# Mutations in an antibody Fv directed at an Aureimonas toxin

The target, a toxin from an unclassified Aureimonas or possibly one domain of it: MDGYRLTDIADKRLADIYAYSLLRFGKAPARTYFLGLHEAFNRIVAHPELGRLVEGRSRTRRLVHRRHSIFYEVDTIGVLILDILGAGQDPELHDPQS

The starting antibody Fv: VH: EVQLVQSGPELKKPGASVKVSCKASGYTYTLPLMNWVRQAPGQGLEWMGWILRIGLDTTYADDFKGRFVFSLDTSVSTAYLQISSLKAEDTAVYYCERSSPIGNWGQGTLVTVSS VL: DIQVTQSPSSLSASVGDRVTITCITSTDIGNKLNWYQQKPGKVPKLLISGATSLLPGVPSRFSGSGSGTDFTLTISSLQPEDVATYYCLQKYGQLSTFGQGTKVEIK

Co-folded model of the target and the binder:
């Protein structure tokens, strides 16, 4: 298993995260955070069990990366990134820095 | 299992243009970032810059601002390097590279510019 | 831009020798330095990321050390298959810079 795919929803979330980061913090921090999310996806590919199973879901796992939760599952092709939610969008998300 | 496959060698005259392609294959259909690296014959590696998939945002090293243009077609997971107004000193092998997590390099594309 | 000075430009050593290659950066880059190996006629291969982290499949005779501005690649016991040119790459910030390379040969 060498890779990951994003749903249309997750891809749109990435675009929104990058656009927000670019506007608020500038190009370098936006690039760093965007690439950091992709590094987290690669860690999931290497160790699909890293995320905790989501309550009420049998196949969905959640991995926290800084300010966002990455929701994913593993299928016959590889890792599928389902959604990426910020603290205000994920009621179960606790900010690790708070 | 992710492979970067580049287009074949090019022989061009000074003043022409060339477009090198770099297609990603394997499980990942997303090219979050693509680096481009040049190596002139008998010379070291030169980092040229990168393109982000998101926003098609680019960064170029100073020596590569102007005639060098990166682009990306996400529908076919292919990055492109276009070089305009080719000069003899542009003769080199051009590599695409995705450094995370394992460091994948394309096989290189030799571009030869001669009269 | 961050400048990278790699030394030596070339070296020749015997099988079994300890080999040391250095890269010095013009500013503190933390641990944002990679080491690459390019064997003759081949594409470059990542050996070490983050200054010290060996990639899977890289022989344990390779090691990386340093942080800040001074970085070292060490081959503890040079082998014939280690004949290559070695490059460091700083990856701090938006721009990256390769060192000029160190050609390693066997006597």
């Amino acid at each position: 298993m060498d890779g990951y795919r994003l749903t249309d929803i997750a891809d749109k979330r990435l675009a929104d995260i990058y656009a927000y980061s670019l506007l608020r913090f500038g190009k370098a921090p936006a690039r760093t955070y965007f690439l950091g999310l992709h590094e987290a996806f690669n860690r999931i590919v290497a160790h699909p069990e890293l995320g905790r199973l989501v309550e009420g879901r049998s196949r969905t796992r959640r991995l926290v990366h800084r300010r966002h939760s990455i929701f994913y599952e593993v299928d016959t092709i590889g890792v599928l990134i389902l959604d990426i939610l910020g603290a205000g969008q994920d009621p179960e998300l606790h900010d690790p820095q708070s | 299992e992710v492979q970067l496959v580049q287009s074949g060698p090019e022989l061009k005259k000074p003043g022409a243009s060339v477009k090198v392609s770099c297609k990603a294959s394997g499980y990942t259909y997303t090219l979050p970032l693509m680096n481009w690296v040049r190596q002139a014959p008998g010379q070291g590696l030169e980092w040229m810059g990168w393109i982000l998939r998101i926003g098609l945002d680019t960064t170029y090293a100073d020596d590569f601002k102007g005639r060098f243009v990166f682009s990306l077609d996400t529908s076919v997971s292919t990055a492109y390097l276009q070089i305009s107004s080719l000069k003899a000193e542009d003769t080199a092998v051009y590599y695409c590279e995705r450094s995370s997590p394992i460091g994948n390099w394309g096989q290189g594309t030799l571009v030869t510019v001669s009269s | 831009d961050i400048q990278v000075t790699q030394s030596p430009s070339s070296l020749s050593a015997s099988v079994g020798d300890r080999v040391t290659i250095t890269c010095i950066t013009s500013t503190d880059i933390g641990n944002k330095l990679n080491w690459y190996q390019q064997k003759p006629g081949k594409v470059p291969k990542l050996l070490i990321s983050g200054a010290t982290s060996l990639l899977p499949g890289v022989p344990s005779r390779f090691s990386g050390s340093g942080s800040g501005t001074d970085f070292t690649l060490t081959i503890s016991s040079l082998q014939p298959e280690d004949v290559a040119t070695y490059y460091c790459l700083q990856k701090y910030g938006q721009l990256s810079t390769f060192g000029q390379g160190t050609k390693v040969e066997i006597k």

The site comprises the target's N-terminal loop (M1 to L6), helical residues between D11 and A46, and the loop residue I77. Binder residues carry the prefix H: for the heavy chain or L: for the light chain, and target residues carry none. Numbering is sequential along each chain and follows no antibody scheme.

All structures and effects described here come from computation, not from experiment. Each design is compared with its parent, the best design up to that point. The first parent is the starting Fv, which the modelling cannot place on the target with confidence.

## Design 1: H:T30E

Target binding is examined for the H:T30E variant, and the predicted result is a loss relative to the parent. The mutation replaces a small polar side chain in CDR-H1 with a longer, negatively charged one. Neither version has a reliable binding mode, so the loss cannot be traced to a contact. The mutation is dropped.

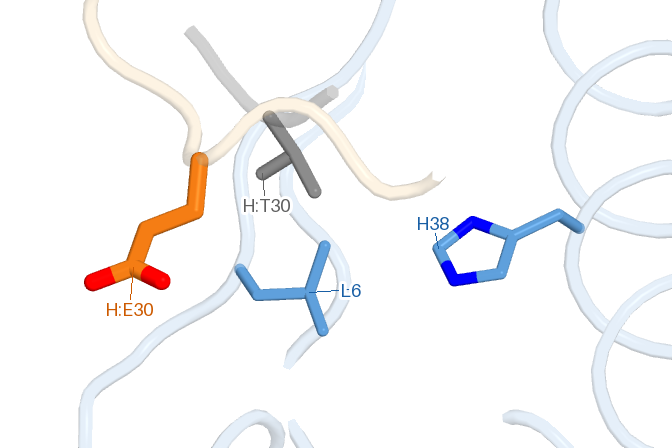
H:T30E is shown with target L6 and H38, with the old side chain in gray, the new one in orange and target residues in blue, as in all close-ups. Here and below, any dashes link polar atoms that lie close in one sampled model; a bond that most other predictions lack is treated as absent in the text.

## Design 2: H:L52N

The H:L52N mutation decreases the binder's predicted affinity for the target. Asparagine is close to leucine in size but puts a polar amide in place of a hydrophobic group in CDR-H2. The placement of the Fv remains uncertain, leaving the cause open, and leucine stays.

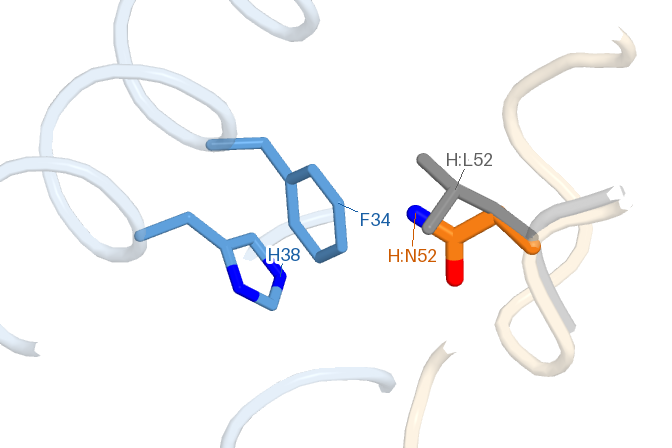
H:L52N is shown with target F34 and H38, with the parent superposed on the variant's pose.

## Design 3: H:T30W

Computed binding strength for the H:T30W variant seems lower than for the parent. The large indole ring offers much more surface for packing than threonine, yet no well-defined complex emerges. Neither charge nor bulk has helped at this CDR-H1 position, and threonine is retained.

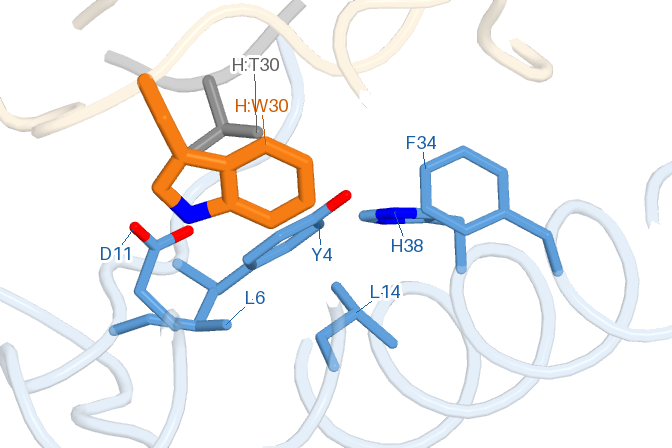
H:T30W is shown with target Y4, L6, D11, L14, F34 and H38.

## Design 4: H:R53H

Should H:R53H be adopted, the target is expected to be held more weakly. Histidine shortens this CDR-H2 side chain and gives up most of its positive charge. Both models are too uncertain to show whether either change is responsible, and the parent keeps its arginine.

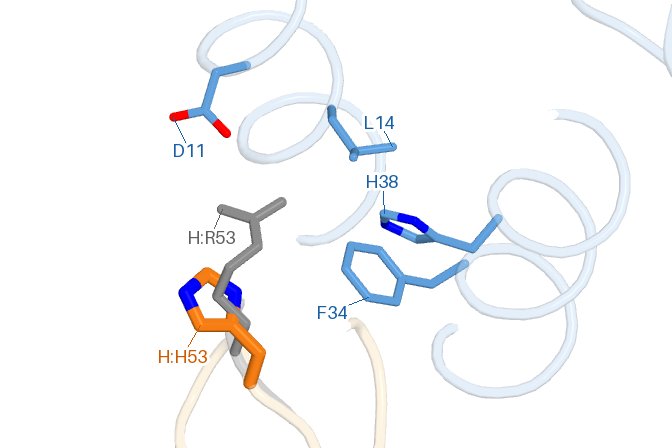
H:R53H is shown with target D11, L14, F34 and H38.

## Design 5: H:P101S and L:G93P

In terms of predicted binding, H:P101S and L:G93P together make the binder inferior to the parent. The first frees the backbone of CDR-H3 by removing a proline, and the second restricts CDR-L3 by introducing one. The Fv still has no settled position, and the two effects cannot be separated. Both mutations are discarded.

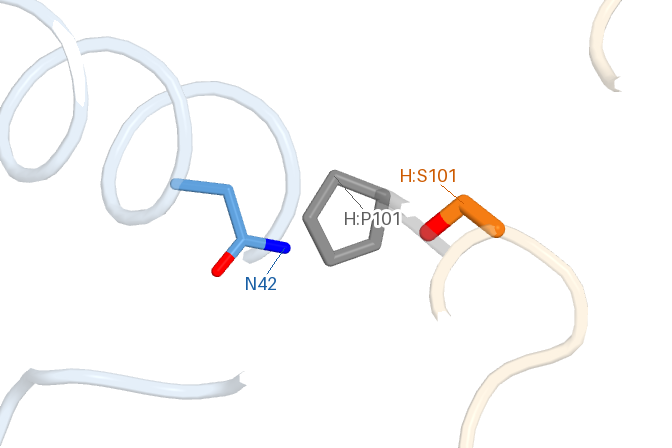
H:P101S is shown with target N42.

## Design 6: H:P32G

For the H:P32G variant, the modelled result is a loss in binding relative to the parent. Glycine makes CDR-H1 more flexible and leaves no side chain to present to the target. There are no trustworthy contacts to interpret before or after the change, and it is not kept.

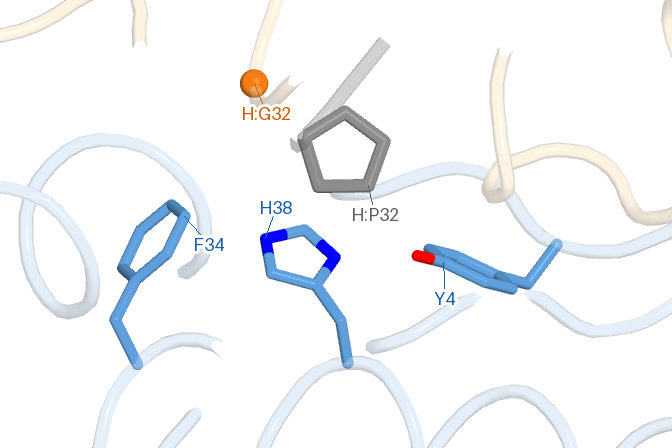
H:P32G is shown with target Y4, F34 and H38.

## Design 7: H:T28W and H:T58W

The combination of H:T28W and H:T58W lowers the computed affinity. It places tryptophans in both CDR-H1 and CDR-H2, but the added aromatic surface yields no convincing binding mode. Neither mutation can be blamed individually, and the starting Fv remains the parent.

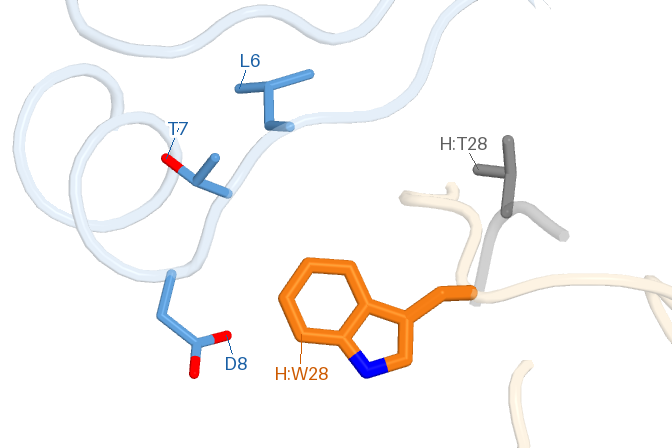
H:T28W is shown with target L6, T7 and D8, with the parent superposed on the variant's pose.

## Design 8: H:P32F

Predicted binding strength for the H:P32F variant is far higher than for the parent. The proline version has no dependable placement, whereas the variant docks in a defined way, with H:F32 of CDR-H1 resting against Y4, F34, H38 and F41. These four aromatic side chains come from both the N-terminal loop and the helical part of the site, and a phenyl ring suits such a cluster in both shape and hydrophobicity.

Since glycine at this position fares worse than proline, the gain probably comes from the ring itself more than from relief of the backbone constraint. This design becomes the parent.

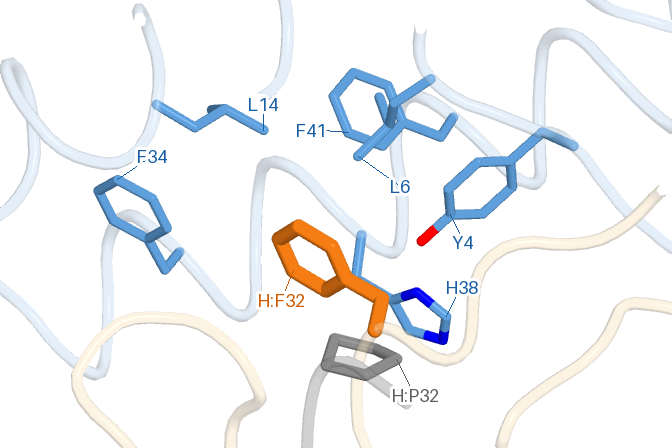
H:P32F is shown with target Y4, L6, L14, F34, H38 and F41.

## Design 9: L:Q94E

With L:Q94E in place, the target is predicted to be held more weakly. In the parent, L:Q94 of CDR-L3 hydrogen-bonds to the backbone of A28 and lies against R31. The glutamate only packs against A28, and H:D57 also loses its contact with R31.

Unlike an amide, a carboxylate cannot donate a hydrogen bond, and in this model it forms no compensating salt bridge with R31. That may account for the loss. The parent is unchanged.

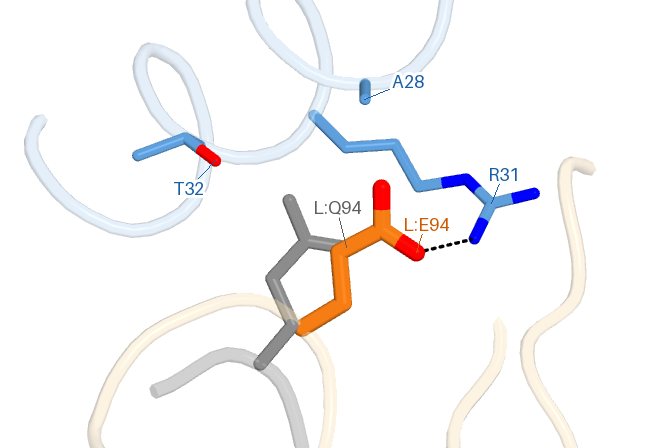
L:Q94E is shown with target A28, R31 and T32.

## Design 10: H:W50R

As modelled, H:W50R makes the binder superior to the parent. The tryptophan in CDR-H2 packs against R31. The arginine instead contacts L35, plausibly through the hydrocarbon part of its side chain, while H:L52 picks up packing against R31.

Several other changes look unfavorable. The new positive charge sits close to that of R31, H:I54 loses contact with L14, and hydrogen bonds disappear between H:D57 and Y18 and between the H:T58 backbone and R31. The repacking may outweigh these costs, but the contacts do not clearly explain the gain. H:W50R is carried forward alongside H:P32F.

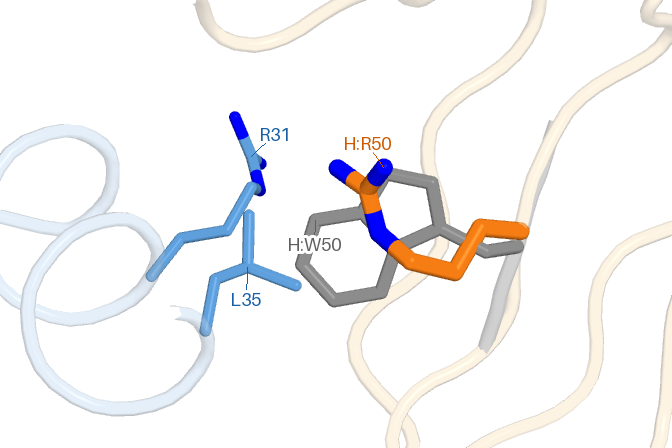
H:W50R is shown with target R31 and L35.

## Design 11: H:S100E and L:K32R

The variant carrying H:S100E and L:K32R shows a loss in predicted binding relative to the parent. H:S100 in CDR-H3 only grazes D2 and N42, and the glutamate packs against N42. In CDR-L1, arginine preserves the salt bridge that L:K32 makes with E39.

H:I54 regains its contact with L14, but CDR-H3 loses hydrogen bonds from H:R98 to the D2 backbone and from the H:S99 backbone to H38 and N42. A larger, acidic residue near D2 could unsettle this loop, although the pair does not isolate that effect. Neither mutation is kept.

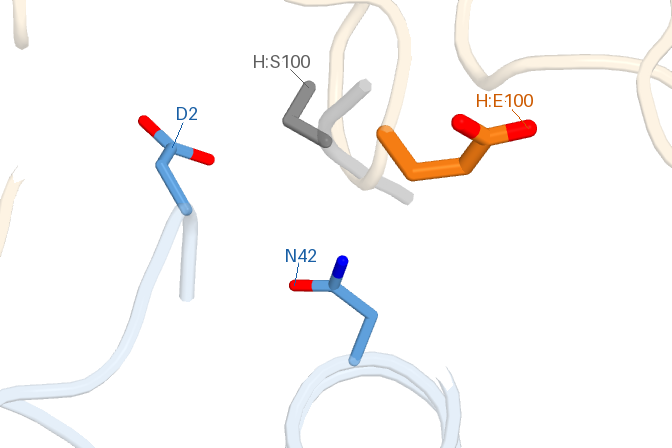
H:S100E is shown with target D2 and N42.

## Design 12: H:Y29A and H:P101R

Together, H:Y29A and H:P101R leave the predicted affinity essentially unaltered. Truncating H:Y29 in CDR-H1 removes its packing against G3 and Y4, and H:T30 loses its backbone pairing with Y4 and its contacts with L6. In exchange, H:T28 meets G3 and Y4, and H:Y27 meets R5. In CDR-H3, the proline touches N42 and V45, whereas the longer arginine reaches V45 and A46.

CDR-H1 thus appears able to engage the N-terminal loop in another way, though opposing effects of the two mutations could also cancel. The parent stands.

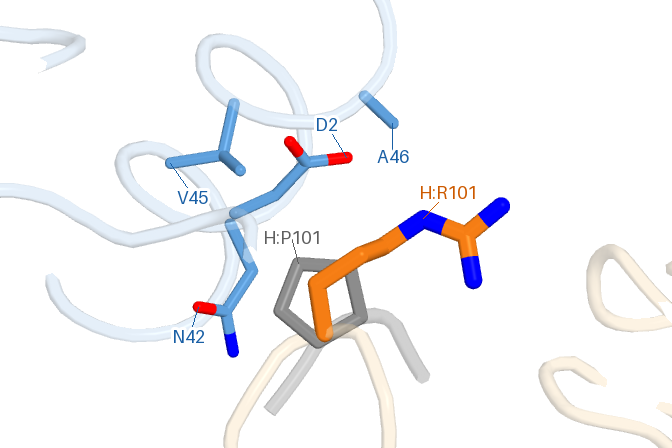
H:P101R is shown with target D2, N42, V45 and A46.

## Design 13: H:I102Y and L:Q94E

Binding strength for the variant with H:I102Y and L:Q94E is computed to be higher than for the parent. In CDR-H3, the tyrosine keeps the isoleucine's packing against D2 and adds a hydrogen bond to it through the binder backbone. H:S100 also gains a hydrogen bond to D2. L:Q94 in this parent hydrogen-bonds to R31, T32 and the A28 backbone, and the glutamate trades these for packing and a salt bridge with R31.

That salt bridge is absent in design 9, where L:Q94E alone is unfavorable and the binder has neither H:R50 nor H:Y102. The glutamate's value may therefore depend on its surroundings, or the tyrosine may supply the gain. Both mutations pass to the new parent, without separate credit for either.

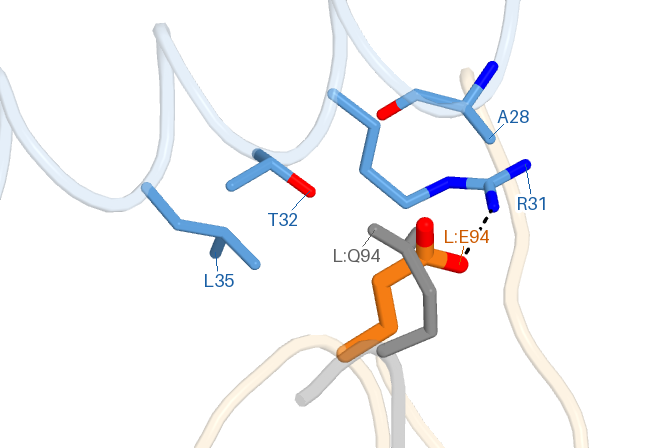
L:Q94E is shown with target A28, R31, T32 and L35.

## Design 14: H:I54L and H:S100K

Should H:I54L and H:S100K be adopted, the target is expected to be held far more weakly. In the parent, H:I54 of CDR-H2 sits against A15, Y18 and F34, and H:S100 hydrogen-bonds to D2. The variant can no longer be placed reliably at all.

Leucine branches differently and may fit the hydrophobic patch less well. Lysine complements the charge of D2 but may be too long for the space, consistent with the loss when glutamate occupies this position in design 11. Either mutation or both could be responsible, and both are rejected.

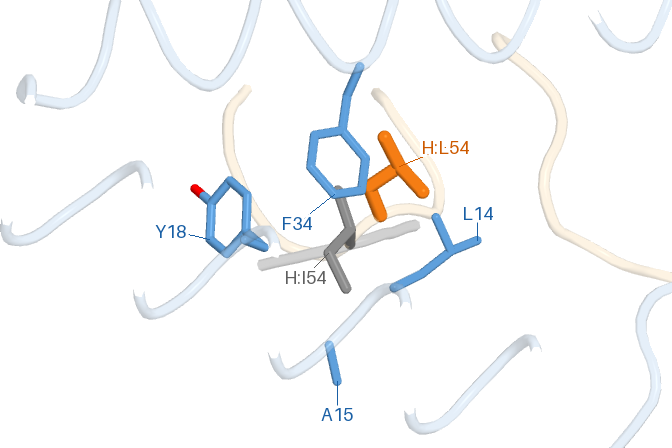
H:I54L is shown with target L14, A15, Y18 and F34, with the variant superposed on the parent's pose.

## Design 15: H:L56R

In terms of predicted binding, H:L56R leaves the binder about on par with the parent. Neither leucine nor arginine makes a persistent target contact from this CDR-H2 position, which probably explains why so large a chemical change matters so little. The mutation is not adopted.

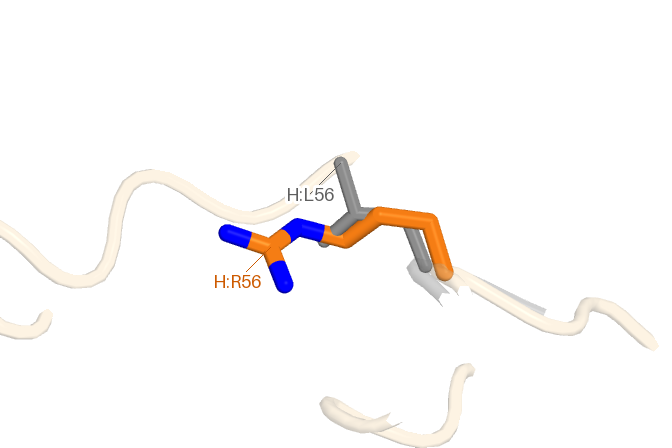
H:L56R is shown with no target residue near enough to be drawn.

## The resulting binder

The best design overall is design 13, which carries H:P32F, H:W50R, H:I102Y and L:Q94E. Its modelled interface is confidently defined, and its predicted binding is far better than that of the starting Fv.

Its sequence: VH: EVQLVQSGPELKKPGASVKVSCKASGYTYTLFLMNWVRQAPGQGLEWMGRILRIGLDTTYADDFKGRFVFSLDTSVSTAYLQISSLKAEDTAVYYCERSSPYGNWGQGTLVTVSS VL: DIQVTQSPSSLSASVGDRVTITCITSTDIGNKLNWYQQKPGKVPKLLISGATSLLPGVPSRFSGSGSGTDFTLTISSLQPEDVATYYCLQKYGELSTFGQGTKVEIK

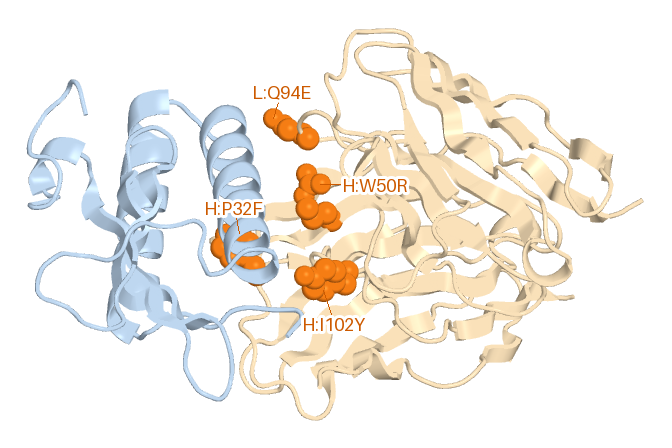
The whole final complex is shown with the target in pale blue, the binder in pale orange and side chains that differ from the start as orange spheres.

## What the predictions favor

The best-supported preference is for an aromatic ring at H:32, where phenylalanine meets Y4, F34, H38 and F41. Hydrophobic packing continues through H:L33 on H38 and H:I54 on A15, Y18 and F34. Arginine is favored over tryptophan at H:50, beside L35, for reasons that remain unclear.

Around this core, the modelled interface pairs the target's charges with opposite ones. R31 forms salt bridges with H:D57 and L:E94, supported by H:T59 and H:L52, while D11 pairs with H:R53. D2 pairs with H:R98 and receives hydrogen bonds from H:S100 and the H:Y102 backbone. Main-chain hydrogen bonds also link H:T30 to Y4 and H:S99 to H38 and N42.

The predictions argue against glycine or proline at H:32, and against glutamate at L:94 where it forms no salt bridge. On the weaker evidence of paired mutations, they favor keeping isoleucine at H:54 and avoiding long charged side chains at H:100. Exchanging leucine for arginine at H:56, away from the target, offers no evident benefit.